Antibody changes against the Tn5 transposase dimerisation domain: candidates and their predicted effects

The target is the Transposase Tn5 dimerisation domain-containing protein from Gammaproteobacteria.
Target sequence: MLARECPDASCHIVFTEEEWKVAYMMAHHKKPPNKPIPLSKMLNLIAQFGGYLNRKNDGEPGPTAIWIGLQRLRNFIKAKNVYDGISI
Starting antibody Fv, heavy chain (HC) and light chain (LC), each numbered sequentially from 1: VH: QVQLVQSGGGLVKPGGSLRLSCAASGFTFSDYDMSWIRQAPGKGLEWVSDINDDGSEIEYADFVKGRLTISRDNVKNSMYLHMNSLRVEDTAVYYCARIGFNAGVWGQGTLVTVSA VL: EIVMTQSPGTLSLSPGETATLSCRASQMVKYQLIAWYQQRRGQAPRLLIYGASFRYTDTPDRFRGSGSGTDFILTISRLEPEDFAVYYCQYNYSSNSTFGQGTKLEIK

Structure prediction before any mutation:
Amino acid sequence: MLARECPDASCHIVFTEEEWKVAYMMAHHKKPPNKPIPLSKMLNLIAQFGGYLNRKNDGEPGPTAIWIGLQRLRNFIKAKNVYDGISI
Amino acid sequence: QVQLVQSGGGLVKPGGSLRLSCAASGFTFSDYDMSWIRQAPGKGLEWVSDINDDGSEIEYADFVKGRLTISRDNVKNSMYLHMNSLRVEDTAVYYCARIGFNAGVWGQGTLVTVSA
Amino acid sequence: EIVMTQSPGTLSLSPGETATLSCRASQMVKYQLIAWYQQRRGQAPRLLIYGASFRYTDTPDRFRGSGSGTDFILTISRLEPEDFAVYYCQYNYSSNSTFGQGTKLEIK
């Protein structure tokens, strides 16, 4: 919803710094940038974790892919905090 | 269809040059970091080089520095590996691929043979 | 400068059995950024597992990844004929990208 209306809006409106940085690291295997990525890109990454293929002419990701992607992101964050220590 | 189609391989003499091409279709190429990986005959996979989505960040394996150059053209949806000063040990199948969890998309491989 | 060491080099099993493939890192792996690939003869590698334990799209559920720190495992239950191939692990984080040397899973 919000990503369709404001695709260039920063993802920090909806996601914490930890959430978008971990998503970035899992997708790109690189140190995240200092500035938040666009919300539309963040939601696209989450959907891809949930099985969305991001093919040409695919529509927006559906709620099932988003839901699964969010659960996987939570698991990525949990694993990071166990092994790298908790940053509170 | 999401795919990477490779071209540009062949037989060259030591010291020669080639350019490998990797053409993307079916996805927004400019959103993805890309990689070159090679595999010598009968051997395992060996990382060659990575390039990020806009081409501003490039990494090379130590053995490659100075001889192979990665580039991309996001208008043409293509990535290239410019190969110079080729050696017999560079003989391999070269693959292009997306990086990370996106590494489910690989090209078909291009054989480069360096032989006198 | 991380080295990924796979064991065994070759594993000989029959269809229906369970394969256990090991991948050990010379240093702690950042963020469990381990991927597992299958390569059938004459084909490009195929991504099976990313993030150490997450199945890629269309990876059958008989493929399971596990492990953390320096020790990672790919388990393949109920082996099917098409599963007899070479398997590679990969660590990739920023300027550190390296593959293990591979484990060949061959039919007994």
All structures and binding outcomes here come from computation; none has been measured.

1. What does changing LC tyrosine 50 to lysine, in the framework beside CDR-L2, do to the starting design? Result: predicted binding is reduced, and the starting design remains the running best. Tyr50 packs against target Phe76, whereas Lys50 finds no lasting partner on the target. A likely reason is that a charged, flexible chain is a poor substitute for an aromatic ring beside a phenylalanine.

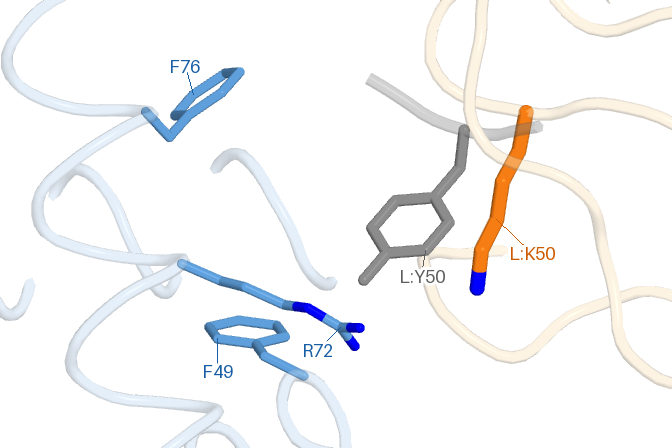
LC tyrosine 50 to lysine, with the old side chain in gray, the new one in orange, and target Phe49, Arg72 and Phe76 in blue. The close-ups each come from a single predicted structure, whose polar contacts are dashed; the discussion ignores those that don't recur across predictions.

2. What happens when four changes arrive together: HC phenylalanine 27 to tyrosine and HC tyrosine 32 to alanine in CDR-H1, with LC glycine 51 to alanine and LC phenylalanine 54 to methionine in CDR-L2? Result: predicted binding is unchanged, so none is carried forward. HC Tyr32 gives up hydrogen bonds to target Gln48 and Asn54, and residue 27 loses its slight contacts. LC Met54 moves from target Asn75 and Phe76 to Arg72, while the backbone of LC Ala51 gains a hydrogen bond to His29. Losses and gains may roughly cancel, but the four effects cannot be separated.

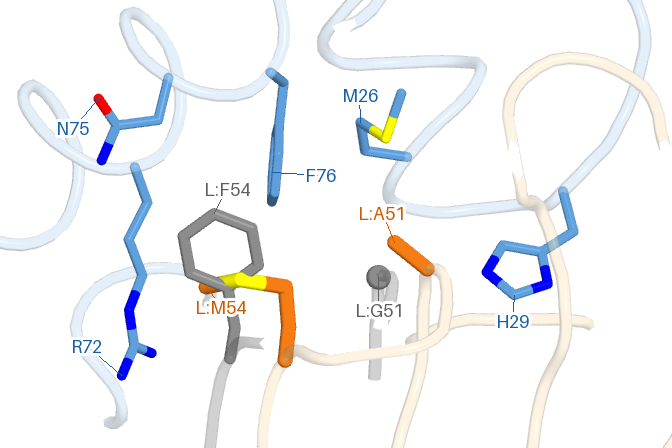
LC phenylalanine 54 to methionine and LC glycine 51 to alanine, with target Met26, His29, Arg72, Asn75 and Phe76.

3. How does the running best respond to HC tyrosine 32 to threonine alone, in CDR-H1? Result: the candidate ranks level with the running best, which stays in place. Tyr32 hydrogen-bonds to target Gln48 and Asn54; Thr32 makes no steady contact. Threonine is probably too short to reach them, yet the prediction registers no cost, so these bonds may contribute little.

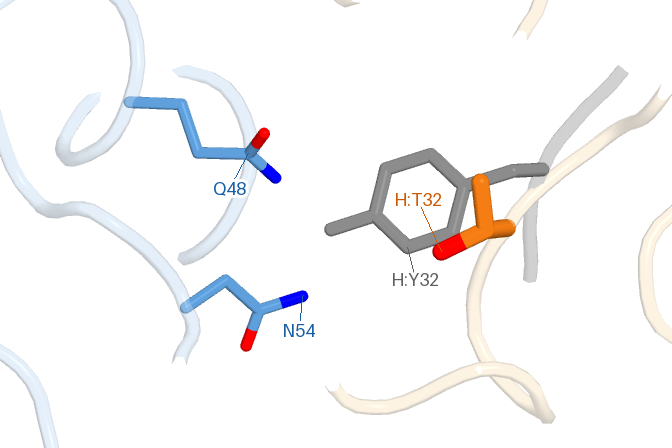
HC tyrosine 32 to threonine, with target Gln48 and Asn54.

4. What if HC glycine 100 becomes alanine in CDR-H3 and LC tyrosine 31 becomes arginine in CDR-L1? Result: no real difference in predicted binding, and the running best is kept. LC Tyr31 packs on target Met25 and Lys80, but Arg31 only grazes Phe76 and Asn81. HC residue 100 makes slight contacts either way. The modelled antibody also shifts on the target: LC Lys30 and Gln32 now pack on Met25, and Gln32 leaves Tyr83. These replacement contacts may make up for the lost tyrosine packing.

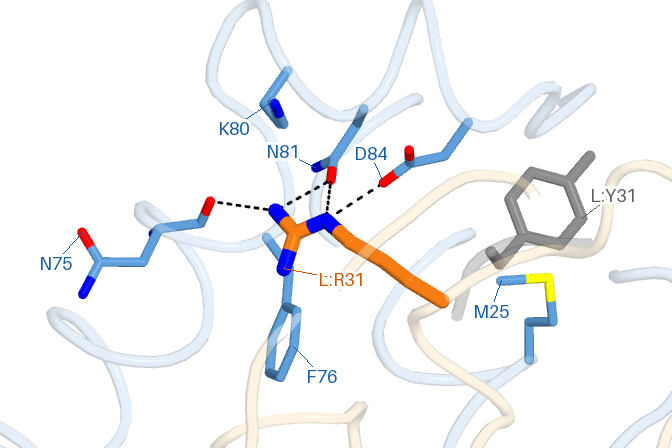
LC tyrosine 31 to arginine, with target Met25, Asn75, Phe76, Lys80, Asn81 and Asp84.

5. What does LC tyrosine 93 to isoleucine do in CDR-L3? Result: this candidate is inferior by the score, and the running best stands. Tyr93 lies against target Lys30; Ile93 loses that packing and keeps only a slight touch on His29. Isoleucine is smaller and has no ring, which probably leaves the lysine's long chain poorly covered.

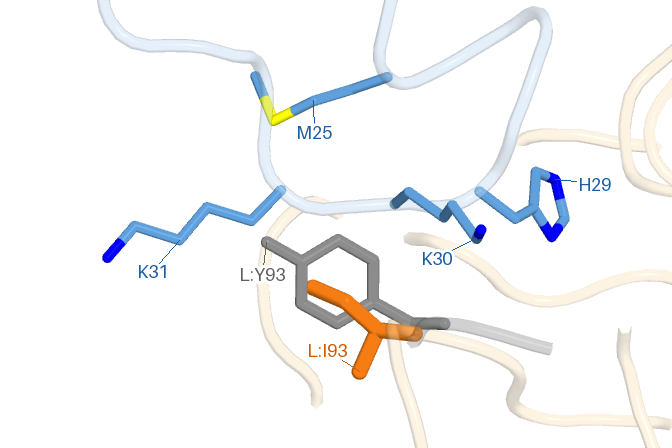
LC tyrosine 93 to isoleucine, with target Met25, His29, Lys30 and Lys31.

6. HC position 32 again: what follows from tyrosine 32 to serine? Result: the change is predicted to weaken binding and is not adopted. As with threonine, the hydrogen bonds to target Gln48 and Asn54 disappear and nothing steady replaces them. Here LC Asn92 also loses its packing on His29. The contacts at position 32 do not explain why serine fares worse than threonine, so the difference deserves caution.

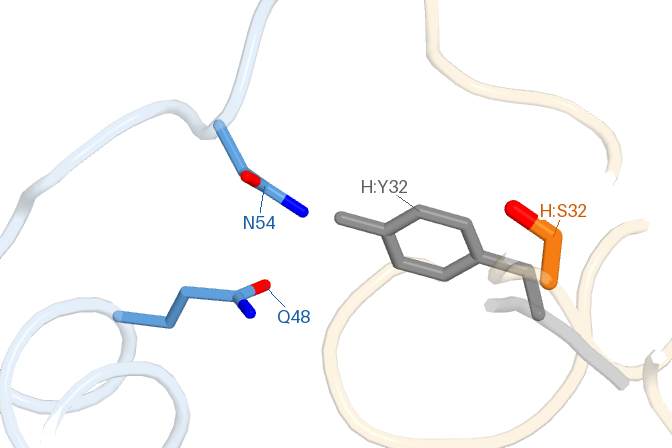
HC tyrosine 32 to serine, with target Gln48 and Asn54.

7. What is the effect of HC glycine 26 to glutamine, at the start of CDR-H1? Result: predicted binding is improved, and Gln26 joins the running best. Gly26 shares a backbone-to-backbone hydrogen bond with target Lys56; Gln26 loses it and lightly touches Arg55 and Lys56 instead. On contacts alone this looks like a loss, so they leave the gain unexplained.

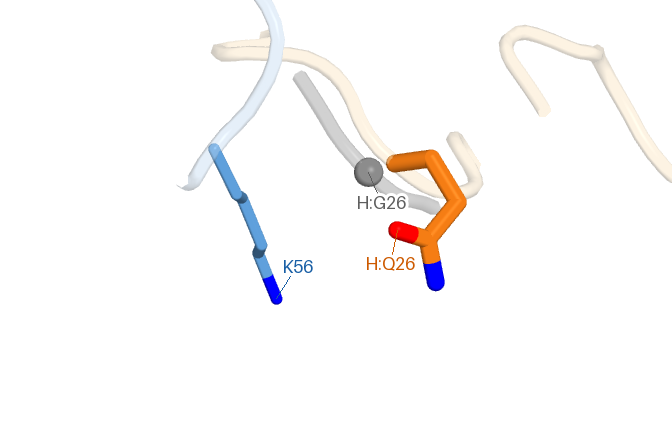
HC glycine 26 to glutamine, with target Lys56.

8. With Gln26 in place, what happens if HC isoleucine 99 becomes tyrosine in CDR-H3 and LC glycine 51 becomes leucine in CDR-L2? Result: the pair is predicted to destabilize the complex severely, and the running best is unchanged. Before the changes, Ile99 sits lightly against target Ala27 and His28, and the backbone of Gly51 hydrogen-bonds to His29. Afterwards the model cannot place the antibody with confidence. Both new side chains are much larger, so crowding is a plausible cause, though either change could be responsible.

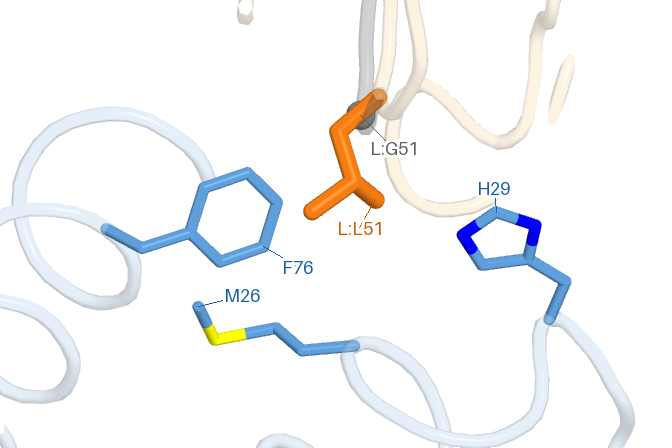
LC glycine 51 to leucine, with target Met26, His29 and Phe76.

9. Does HC asparagine 102 to serine, in CDR-H3, matter? Result: hardly at all; the candidate scores about the same and the running best is retained. Both residues make only light contact with target Ala27 and Gln48. Both are also small and polar, which probably explains why the swap goes unnoticed.

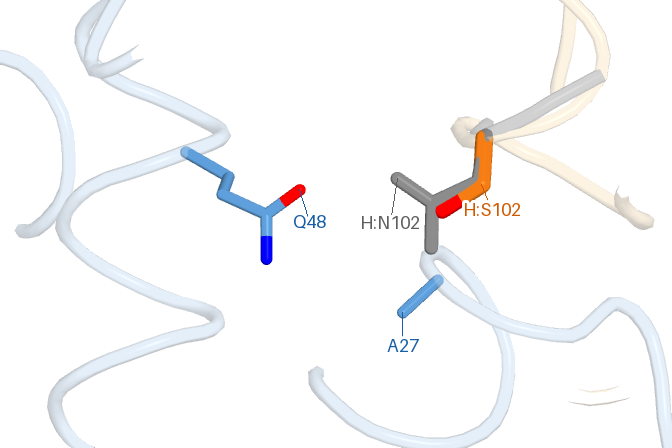
HC asparagine 102 to serine, with target Ala27 and Gln48.

10. What do HC threonine 28 to lysine in CDR-H1 and HC glycine 100 to serine in CDR-H3 do together? Result: the candidate ranks higher, and both changes are carried forward with Gln26. Thr28 only brushes target Asn54. Lys28 hydrogen-bonds to Tyr52, shares a backbone-to-backbone hydrogen bond with Asn54, and packs along Asn54, Arg55 and Lys56. Ser100 makes only slight contacts, and HC Phe101 loses a backbone hydrogen bond with Met26. Lysine's longer chain probably allows the wider contact, but the pair is not tested apart.

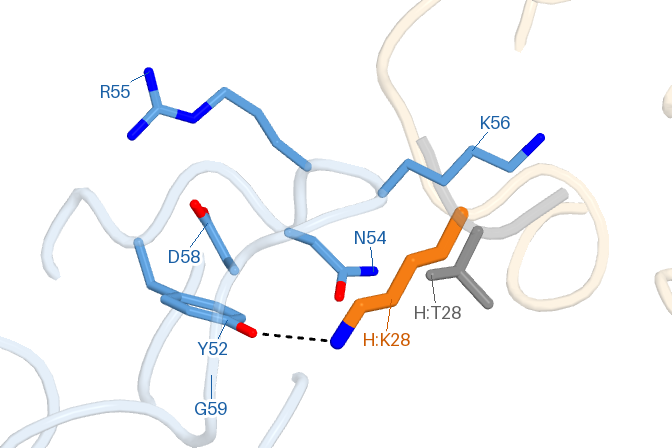
HC threonine 28 to lysine, with target Tyr52, Asn54, Arg55, Lys56, Asp58 and Gly59.

11. What if LC glutamine 32 becomes lysine in CDR-L1 and LC phenylalanine 54 becomes arginine in CDR-L2? Result: predicted binding is reduced drastically, and neither change is kept. In the running best, Gln32 packs on target Tyr83, and Phe54 on Met26, Asn75, Phe76 and Ala79. With both replaced, no reliable placement emerges. Putting positive charge against a largely greasy surface is a likely problem, but the share of each change is unknown.

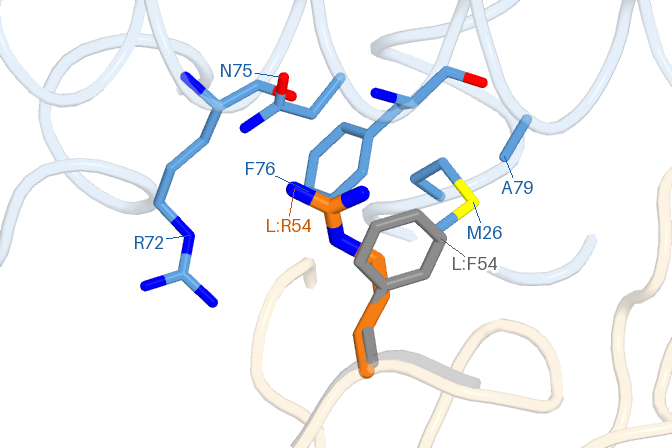
LC phenylalanine 54 to arginine, laid onto the earlier design's pose, with target Met26, Arg72, Asn75, Phe76 and Ala79.

12. How does the running best take LC tyrosine 50 to isoleucine, in the framework, together with LC asparagine 92 to arginine in CDR-L3? Result: the candidate ranks lower and is set aside. Ile50 keeps its packing on target Met26 but exchanges Phe76 for His29. The Asn92 side chain hydrogen-bonds to the backbone of His29; Arg92 reaches the backbone of both His28 and His29. Elsewhere, LC Gly51 loses its backbone hydrogen bond to His29, and LC Phe54 its packing on Asn75. Arginine's charge may be unwelcome near Lys30 and Lys31, but the contacts do not settle which change costs more.

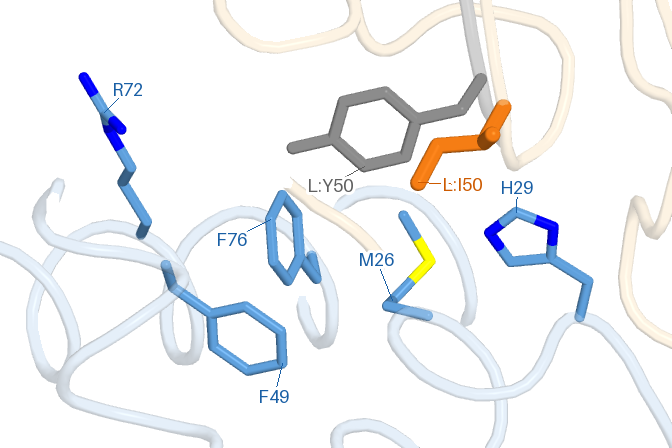
LC tyrosine 50 to isoleucine, with target Met26, His29, Phe49, Arg72 and Phe76.

13. What follows from HC aspartate 33 to valine in CDR-H1, HC aspartate 50 to tyrosine in CDR-H2, and LC tyrosine 31 to leucine and isoleucine 34 to proline in CDR-L1? Result: the set is predicted to weaken binding greatly, and the running best survives intact. There, Asp33 forms a salt bridge with target Lys30, which Asp50 also touches lightly, and LC Tyr31 packs on Met25. The changed antibody has no dependable modelled placement. Removing two negative charges near a lysine is one likely cause among four changes.

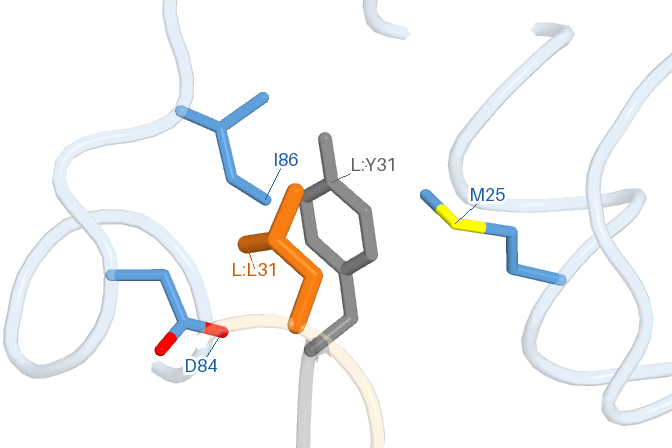
LC tyrosine 31 to leucine, laid onto the earlier design's pose, with target Met25, Asp84 and Ile86.

14. What do HC phenylalanine 27 to aspartate in CDR-H1 and LC glutamine 32 to tyrosine in CDR-L1 bring? Result: this candidate is inferior by the score, and nothing is carried forward. HC Asp27 loses light contacts with target Asn54, Arg55 and Lys56. LC Tyr32 leaves Tyr83 but packs on Val22, Met25, Met26 and Lys80. The antibody shifts, and the LC Tyr31 side chain gains hydrogen bonds to the backbone of Ala79 and Lys80, while HC Tyr32 loses Gln48 and LC Gly51 loses His29. The contact changes do not clearly explain the drop.

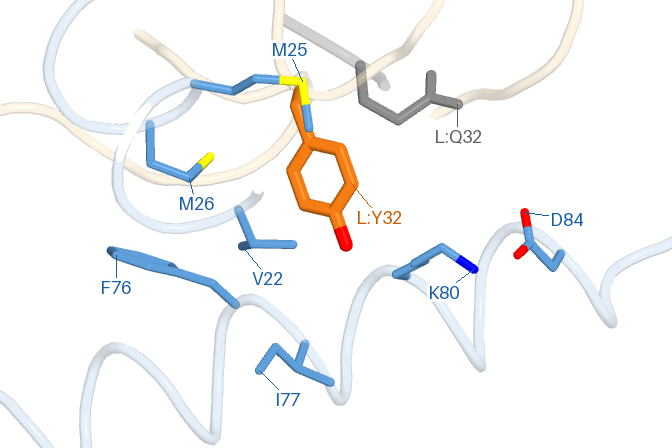
LC glutamine 32 to tyrosine, with target Val22, Met25, Met26, Phe76, Ile77, Lys80 and Asp84.

15. What happens when HC serine 100 returns to glycine in CDR-H3, while LC lysine 30 becomes glutamate and glutamine 32 leucine in CDR-L1, and LC tyrosine 50 becomes alanine in the framework? Result: the group is predicted to strengthen binding, and all four changes enter the running best beside Gln26 and Lys28. LC Lys30 has no steady partner; Glu30 packs on target Met25 and Lys80 and forms a salt bridge with Lys80. Leu32 trades Tyr83 for Val22, Met26, Phe76 and Lys80. Ala50 gives up packing on Met26 and Phe76, keeping a light touch on Met26. The antibody shifts, and HC Phe101 now packs on Phe76. Opposite charges meeting at Lys80 probably help, though no single change can claim the gain.

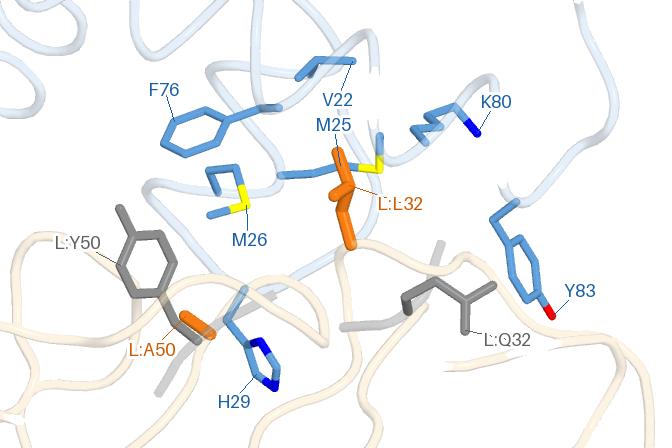
LC glutamine 32 to leucine and LC tyrosine 50 to alanine, with target Val22, Met25, Met26, His29, Phe76, Lys80 and Tyr83.

16. What does HC aspartate 31 to tyrosine, in CDR-H1, do to this running best? Result: predicted binding is essentially the same, and Asp31 stays. Asp31 hydrogen-bonds to target Asn54; Tyr31 packs on Asn44 instead. HC Lys28 also gains hydrogen bonds to Tyr52 and the backbone of Asp58, and HC Tyr32 packs on Gln48. The new contacts may simply balance the lost one.

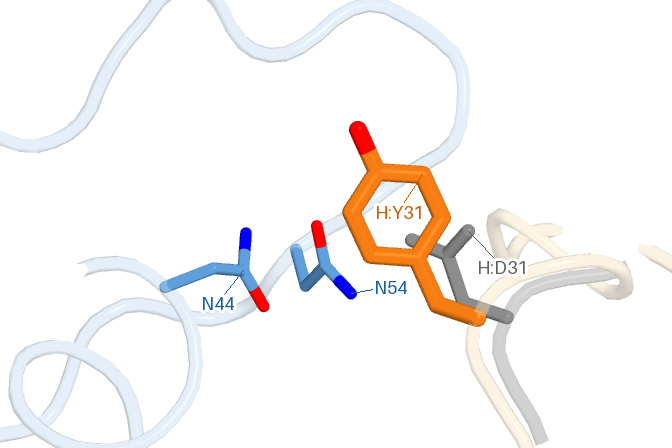
HC aspartate 31 to tyrosine, with target Asn44 and Asn54.

The overall best is the candidate from paragraph 15, predicted to bind far better than the starting design. It carries HC Gln26 and Lys28, and LC Glu30, Leu32 and Ala50; HC residue 100 is glycine, as at the start.
Final sequence: VH: QVQLVQSGGGLVKPGGSLRLSCAASQFKFSDYDMSWIRQAPGKGLEWVSDINDDGSEIEYADFVKGRLTISRDNVKNSMYLHMNSLRVEDTAVYYCARIGFNAGVWGQGTLVTVSA VL: EIVMTQSPGTLSLSPGETATLSCRASQMVEYLLIAWYQQRRGQAPRLLIAGASFRYTDTPDRFRGSGSGTDFILTISRLEPEDFAVYYCQYNYSSNSTFGQGTKLEIK

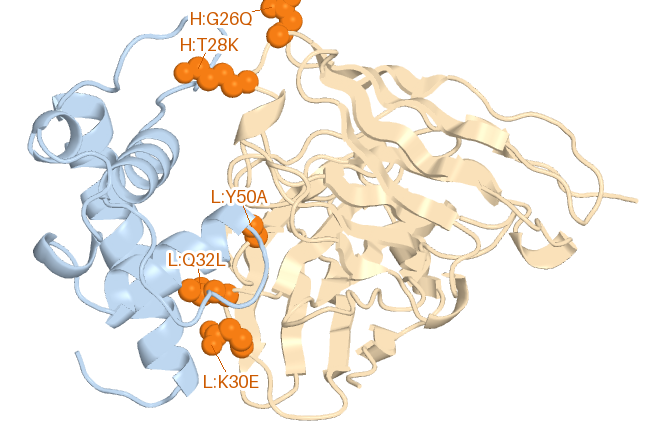
The whole final complex, target pale blue and antibody pale orange, with side chains that differ from the start as orange spheres.

What does this target want from a binder? The predictions favor a greasy centre ringed by well-placed charge. At the centre, LC Leu32, LC Phe54 and HC Phe101 cover target Met26 and Phe76. LC 32 seems to suit a medium-sized greasy side chain, and LC 54 a greasy one; lysine and arginine there are best avoided, though they were tried only together. LC 50 needs no ring, since alanine sits in the best design, but lysine alone is unfavorable.

Around the centre, negative side chains suit the target's lysines: LC Glu30 meets Lys80, HC Asp33 meets Lys30 and HC Asp53 meets Lys41. LC 93 favors tyrosine over isoleucine beside Lys30 and Lys31. On the loop from Asn54 to Lys56, the long chain of HC Lys28 looks useful, and HC Gln26 helps for reasons the contacts do not show.

Some positions are forgiving. HC 31 accepts aspartate or tyrosine, HC 102 asparagine or serine, and HC 32 threonine, though serine there is less favorable. HC 100 appears to accept small residues. Bulk at HC 99 and LC 51 is a risk, as is removing HC Asp33 and Asp50, though those warnings come from combined changes.